# A nanobody on the strands of holo-[acyl-carrier-protein] synthase

The surface we are looking at is made mostly of β-strands. It offers a stretch of leucine, isoleucine and valine side chains, with serines alongside and a few charged residues nearby. It belongs to bacterial holo-[acyl-carrier-protein] synthase, and the binder that covered it was a nanobody. All structures and changes in binding described here were computed, not measured in the lab.

The target sequence: MILGLGVDIVQISRIEAALKRHGRRFENRLFTAEELAYCRKRPRPALHLAGRFAAKEAASKALGTGMRGVSFREIEIIREPSGRPGLRFHGRAAEVARALGVRTAFVSLSHEQGVAVAVVVLEG

The starting nanobody: QLQLVESGGGLVQAGGSMRLSCAASGSISGYIMGWHRQAPGKQRELVAAILRGPTAIDDSVKGRFTISRDNTKNTVYLQMNSLKVEDTAVYYCARVDVGDEARLYWGQGTQVTVSS

Modelled complex:
Amino acid sequence: MILGLGVDIVQISRIEAALKRHGRRFENRLFTAEELAYCRKRPRPALHLAGRFAAKEAASKALGTGMRGVSFREIEIIREPSGRPGLRFHGRAAEVARALGVRTAFVSLSHEQGVAVAVVVLEG
Amino acid sequence: QLQLVESGGGLVQAGGSMRLSCAASGSISGYIMGWHRQAPGKQRELVAAILRGPTAIDDSVKGRFTISRDNTKNTVYLQMNSLKVEDTAVYYCARVDVGDEARLYWGQGTQVTVSS
């Protein structure tokens, strides 16, 4: 049963500007160490950070909280053994997911013409 | 090639209601459909999305806007109630293809103008 749906888009230039203006403060507020390590290894880290930003926003919508009820670092984008992106919830985000009865979380990401797109589906 | 055509936009007084329609040239069954909007000088943002039954609604319009779909007519709708001046924007229909990578297909947009 589908318990929640989230979709988000973000202009990659917004993330690029935030990185240039705030540097590590921006990075550490929004992303886990594991997320940063992965994205920094990619040829264009800002693209991948923008995708994760959009995925975190999408996940918060799917949980029904928005980013008001959970923090960005509590919604972690991971690499599953298959190589596909996945989601891991921490803290309050994990508590909300558990309360909703979430058994499986799916995430899909892409980048196209300056925009990062993310979709999150929560199943019970 | 998929075409998405929005209609139903126009001028409406604050507090009023309006229903947008998006007709697809092909099947929307099994796809996530959504409405996005772009106000002057702002980034395009999600308003609402729908998959089969479950919906996602942006907090700024929650309780005021409702998304629905009719797969037999390949049409998605946005019912907008209690409209505010800040809802003024071009509204875009989108189909989201979900797979290993997400892809978005956009309509041309329809203007909604809310006057005080």

Numbering runs sequentially along each chain and follows no antibody scheme. At the start, the nanobody's framework residues H36, R44 and W106 gathered around target I9. Its CDR1 and CDR2 loops lay over target I2, L5 and V7, while CDR3 ran beside target S108, L109 and S110.

Each mutant carried a single change in the nanobody, and I will compare it with the best design up to that point, which I call the template.

## CDR1 and CDR2 at the target's N-terminal strand

For the A56→L mutant, predicted binding to the target improved. The alanine, in CDR2, had rested against target L5 alone. Leucine kept that contact and also reached target G6, V7 and K61. A longer nonpolar side chain can cover exposed hydrophobic surface that a methyl group leaves open, so my inference is that alanine underfilled this spot. This mutant became the template.

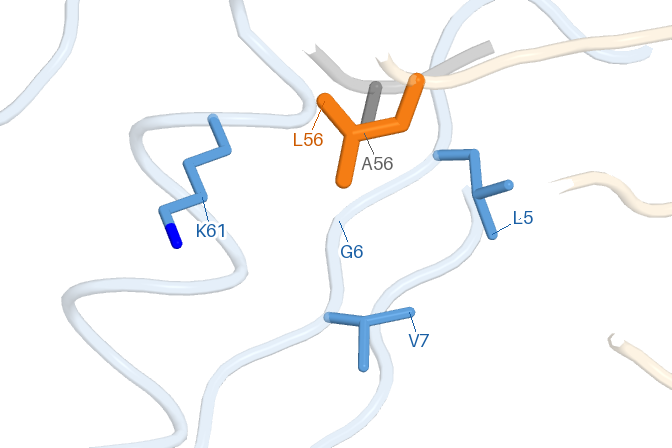
A56→L beside target L5, G6, V7 and K61, with the old side chain in gray, the new one in orange and the target's residues in blue. Only one of the repeated predictions is pictured each time, with dashes for its possible hydrogen bonds; the text goes by what most predictions agree on, which may be fewer bonds.

The I32→Y mutant was predicted to bind the target far worse. Isoleucine at this CDR1 position had leaned on target L5, and with tyrosine the nanobody could not be placed reliably on the target. That leaves no new contacts to inspect, but a large ring tipped with a hydroxyl may have been too much for a close, nonpolar space. The template kept its isoleucine.

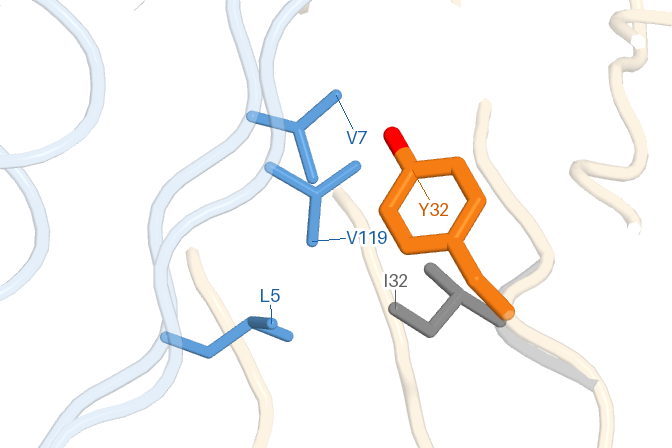
I32→Y laid onto the template's pose, with target L5, V7 and V119.

Where A49→I was made, the nanobody's predicted affinity fell steeply. This CDR2 alanine had only grazed target L5 and V7, which you might take as a sign of room to grow. Yet the isoleucine mutant settled into no trustworthy arrangement. The gap was perhaps too shallow for a side chain that branches right beside the backbone, and alanine stayed.

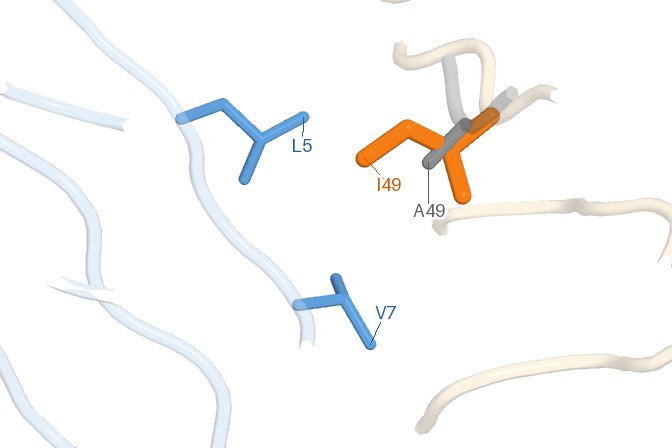
A49→I, shown with target L5 and V7.

## CDR3 along the serine-bearing strand

What L104→H did to modelled binding, relative to the template, was reduce it sharply. The CDR3 leucine had sat against target V117, one aliphatic side chain on another. Histidine is flat and more polar, so it plausibly made a poor partner for the valine, although the mutant complex was too uncertain to show this. The change was dropped.

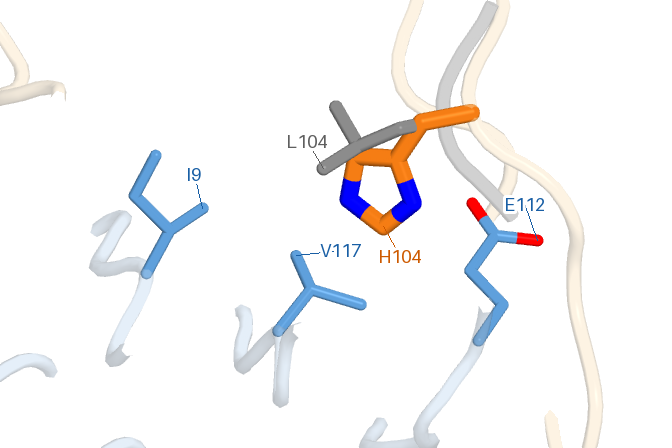
L104→H superimposed on the template's pose, with target I9, E112 and V117.

The L104→D mutant showed greatly reduced binding in the prediction, and no dependable structure of the complex emerged. Aspartate branches much as leucine does, but it is shorter and negatively charged. Taking that charge out of water to face target V117 would be costly, and nearby target E112 may have repelled it as well. Leucine remained.

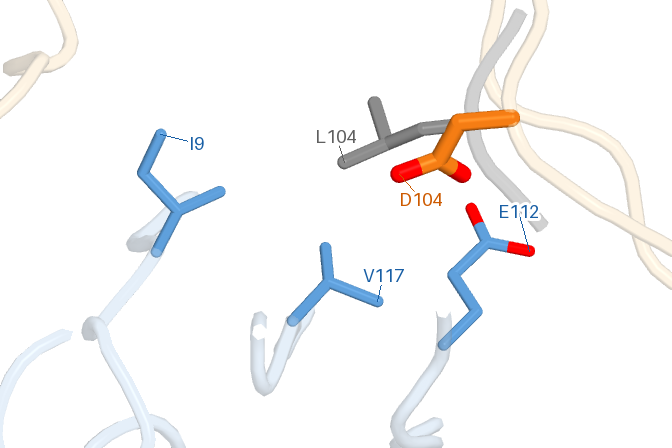
L104→D laid onto the template's pose, near target I9, E112 and V117.

By the calculation, D100→G left the nanobody binding about as tightly as before. The CDR3 aspartate had formed a salt bridge with target R84, whereas glycine merely brushed target S108. A salt bridge looks important in a structure, but both charges give up some contact with water to form it, and the net gain can be small. That may have been the case here. The template stayed as it was.

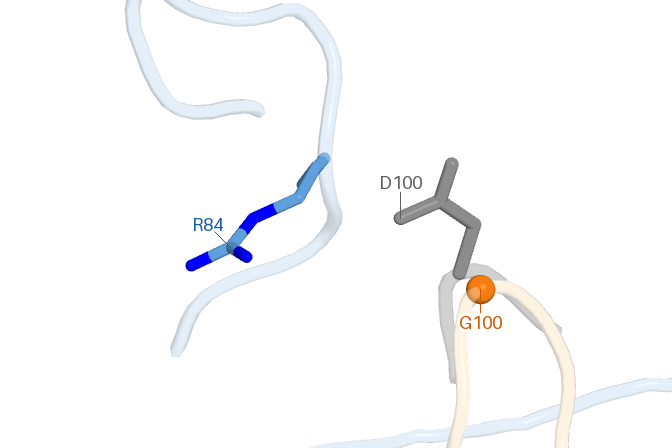
D100→G, shown with target R84.

For the A102→W mutant, computed binding deteriorated badly. This CDR3 alanine had nestled against target S108 and L109, with backbone hydrogen bonds to target S108 and S110. Such bonds need the two chains to come very close, which probably left no space for an indole ring. The tryptophan mutant had no convincing placement on the target and was set aside.

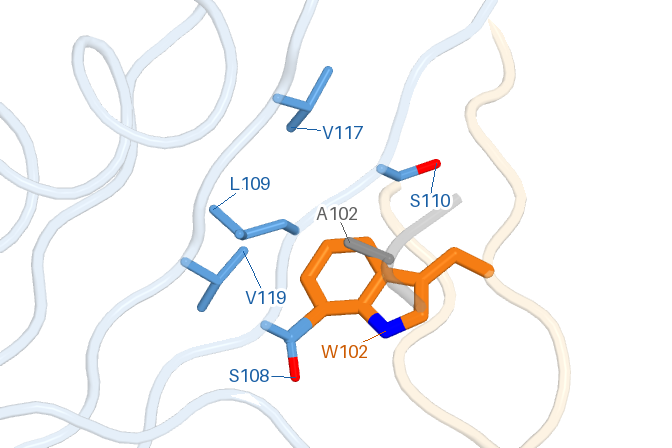
A102→W among target S108, L109, S110, V117 and V119.

The E101→R mutant bound far worse, according to the prediction. The glutamate, also in CDR3, had made only glancing contact with target S108, L109 and S110, and with arginine the binding geometry was left unresolved. Those faint contacts do not explain so large a loss. Reversing the charge might have disturbed the loop itself, but that is a guess. Glutamate was retained.

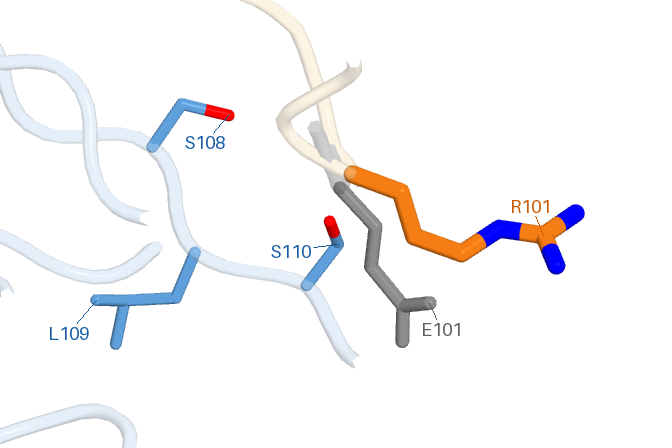
E101→R beside target S108, L109 and S110.

## The hydrophobic patch and its rim

Where P54→V was made, predicted affinity climbed a long way. Both proline and valine at this CDR2 position lay against target I2, so the new contacts appeared elsewhere. Binder L51 now pressed on target L5 and V121, and binder A102 made a main-chain hydrogen bond with target L109, a bond present at the start but missing from the template. Proline restricts the backbone, and replacing it may have let CDR2 relax and the whole nanobody seat better. The new template carried both A56→L and P54→V.

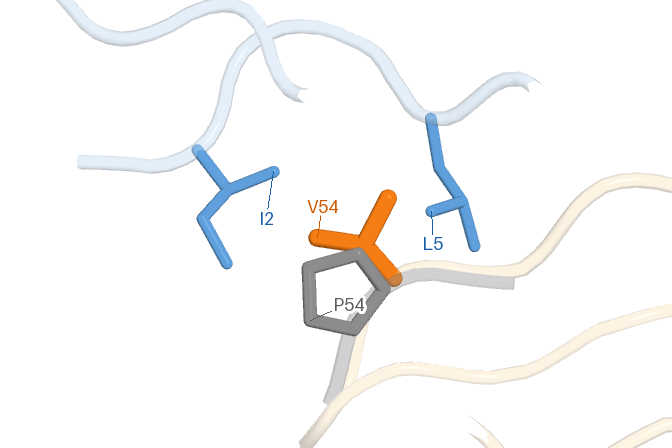
P54→V, shown with target I2 and L5.

What V96→I did to predicted binding was essentially nothing. The CDR3 valine had contacted target V119, and isoleucine extended to target V7 as well. Binder L56, which no longer packed against target V7 in this template, also regained that contact. There was apparently room for an extra carbon, but more contact did not translate into a better design, and valine was kept.

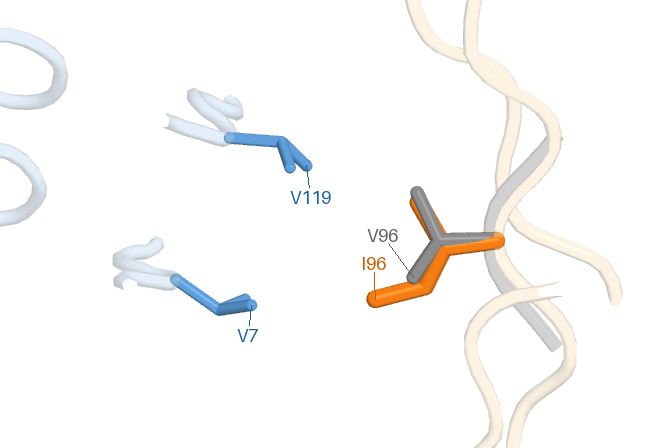
V96→I next to target V7 and V119.

The L56→T mutant showed roughly unchanged binding in the calculation. The CDR2 leucine had been touching target L5, G6 and K61, while threonine held on to target L5 only. This should temper our reading of A56→L, because leucine's longer reach was evidently dispensable, at least with binder V54 in place. Something a little larger than alanine may be all this position needed. Leucine stayed in the template.

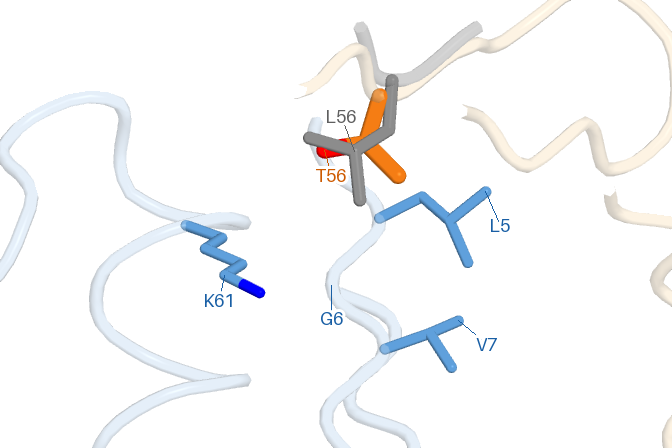
L56→T, shown with target L5, G6, V7 and K61.

I32→V was predicted to leave the nanobody binding more tightly. In this template the CDR1 isoleucine had packed against target L5 and V119, and the smaller valine only skimmed target V7 and V119. Other parts of the interface closed up, however: binder A49 and L56 settled onto target V7, and binder D100 onto target R84. I infer that trimming one carbon let the surfaces approach more closely, which also fits the poor result with tyrosine. This change joined the other two in the template.

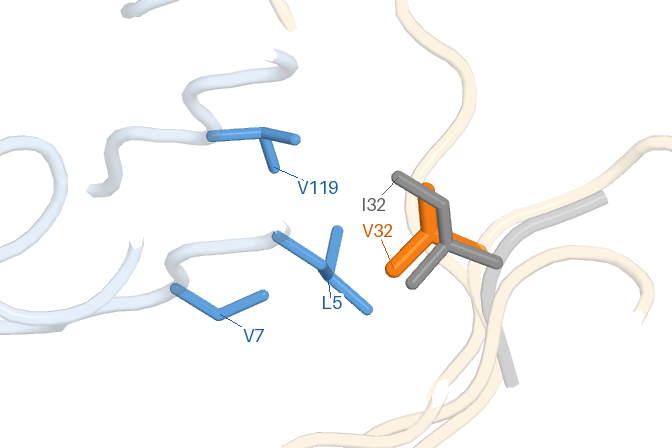
I32→V near target L5, V7 and V119.

For the L51→I mutant, expected binding deteriorated severely. Leucine at this CDR2 position had spanned target I2, L5 and V121. Isoleucine kept target I2 and L5 but lost V121. The two side chains have the same mass and similar hydrophobicity, so shape is the likely cause: leucine branches farther from the backbone, which may have let it bridge to the target's C-terminal strand. The change was not carried forward.

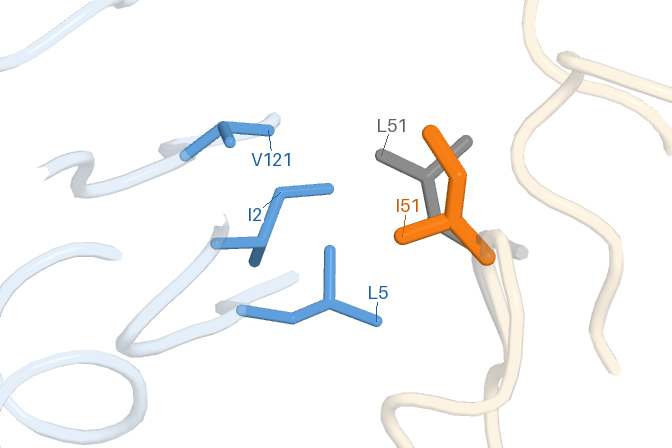
L51→I among target I2, L5 and V121.

## CDR3 between target R84 and V117

The D100→T mutant bound about equally well, as modelled. The aspartate had both lain against target R84 and formed a salt bridge with it. Threonine, being neutral, preserved only the packing. Taken with the glycine mutant, this suggests that the charge pair contributed little in either template. Aspartate was left in place.

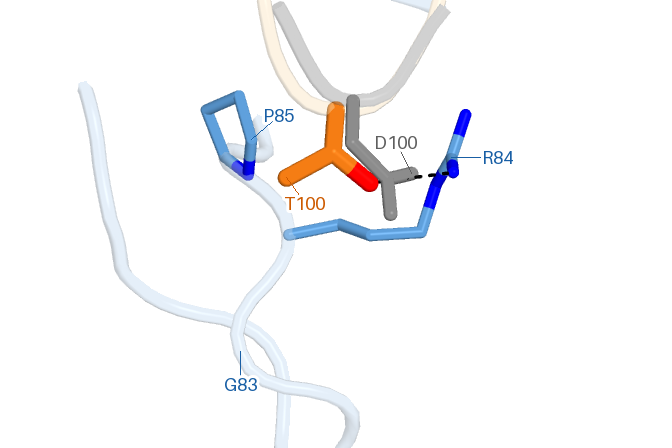
D100→T beside target G83, R84 and P85.

Where L104→H was made on this later template, computed affinity dropped a long way. Leucine had rested on target V117, with a backbone hydrogen bond to target E112. Histidine touched both of those residues, and it also packed against target S110 and hydrogen-bonded to it. But the bond to target E112 was gone, and binder A102 lost its backbone bonds to target S108 and L109, along with its packing on L109. The new polar contact seems to have come at the price of drawing CDR3 away from the strand. The template kept leucine.

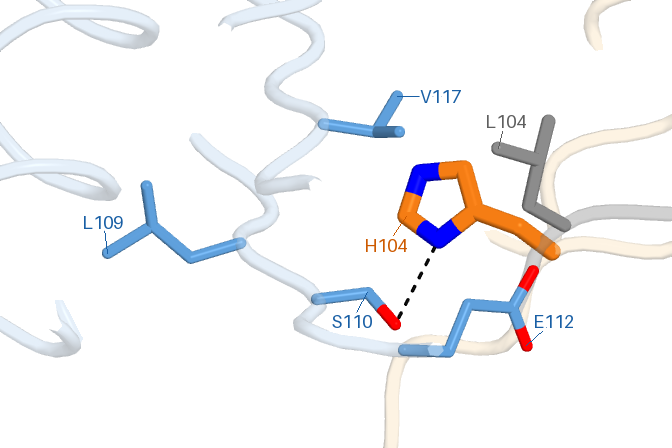
L104→H, shown with target L109, S110, E112 and V117.

What A102→V did to predicted binding was reduce it. Valine still lay against target S108 and L109, and it added target V117 and V119, but of alanine's backbone hydrogen bonds to target S108, L109 and S110, only the last survived. Packing was also lost between binder A49 and target V7, binder V96 and target V119, and binder V98 and target S108. Valine probably acted as a wedge, a milder form of the crowding I proposed for tryptophan. Alanine remained.

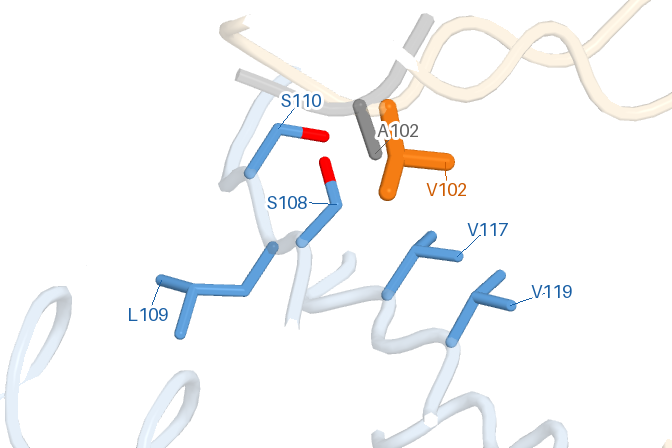
A102→V among target S108, L109, S110, V117 and V119.

The L104→K mutant showed much weaker predicted binding. In place of leucine's contacts with target V117 and E112, there was no credible model of the complex to examine. You might have expected lysine to pair with target E112, but charges of both signs had now fared very poorly here. That points to the loss of nonpolar packing as the shared problem, more than any repulsion. The change was discarded.

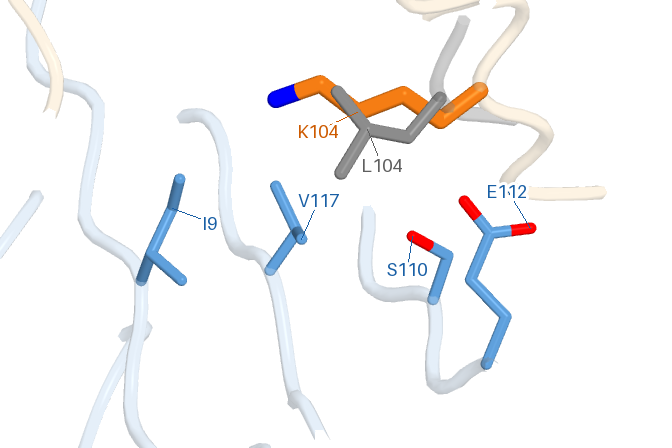
L104→K near target I9, S110, E112 and V117.

In the prediction, L104→F left the nanobody binding less tightly. Phenylalanine kept the contact with target V117 and spread onto target V7 and V119, but lacked the backbone bond to target E112. Meanwhile binder R44 came off target I9, and binder A49 off target V7. The loss was smaller than with the polar or charged replacements, which suggests suitable chemistry in too bulky a shape. The template was unchanged.

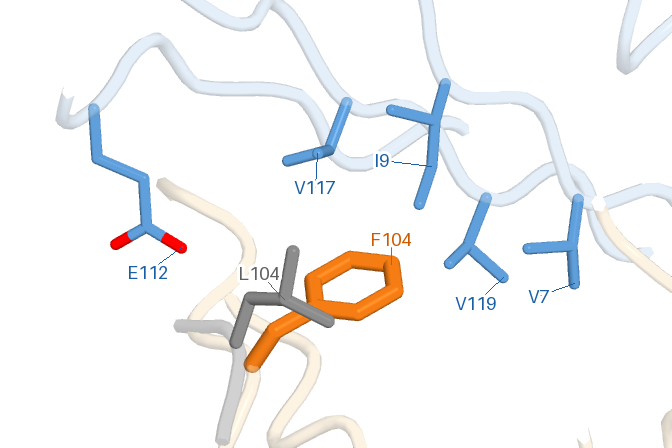
L104→F, shown with target V7, I9, E112, V117 and V119.

## The interface as a whole

The best design of the series combined I32→V, P54→V and A56→L. It ranked far above the start in predicted binding, and its interface was modelled with confidence.

Its sequence: QLQLVESGGGLVQAGGSMRLSCAASGSISGYVMGWHRQAPGKQRELVAAILRGVTLIDDSVKGRFTISRDNTKNTVYLQMNSLKVEDTAVYYCARVDVGDEARLYWGQGTQVTVSS

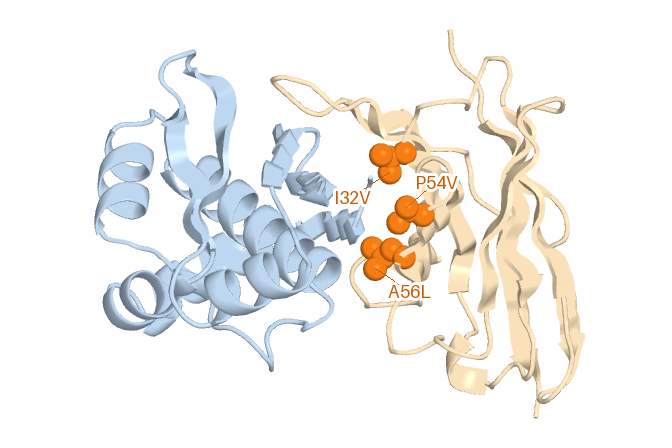
The whole final complex, with the target in pale blue, the nanobody in pale orange and the side chains of binder V32, V54 and L56 as orange spheres.

So what did this target want from a binder? Over its hydrophobic patch, the predictions favored aliphatic side chains of closely matched size. In the nanobody, that meant leucine at 51 to bridge target I2, L5 and V121, and valine in preference to proline at 54. It also meant staying small at 32 and 49, with valine and alanine. Binder position 56 was more forgiving, since leucine beat alanine and threonine later matched leucine. The framework contacts around target V7, I9 and Q11 were present in both the starting and final designs, but those binder residues were never varied.

Along target S108 to S110, the predictions favored a CDR3 lying close enough for backbone hydrogen bonds, with alanine at binder position 102 and leucine at 104 against target V117. Glutamate was strongly preferred to arginine at binder position 101, for reasons the contacts did not reveal. Binder position 96 accepted valine or isoleucine, and 100 could do without its salt bridge.

The things to avoid in the binder, on these predictions, were added bulk at 32, 49 and 102, isoleucine at 51, and a charged, polar or aromatic side chain at 104. The favored side chains were those that fitted their own space while letting the rest of the nanobody lie close to the strands.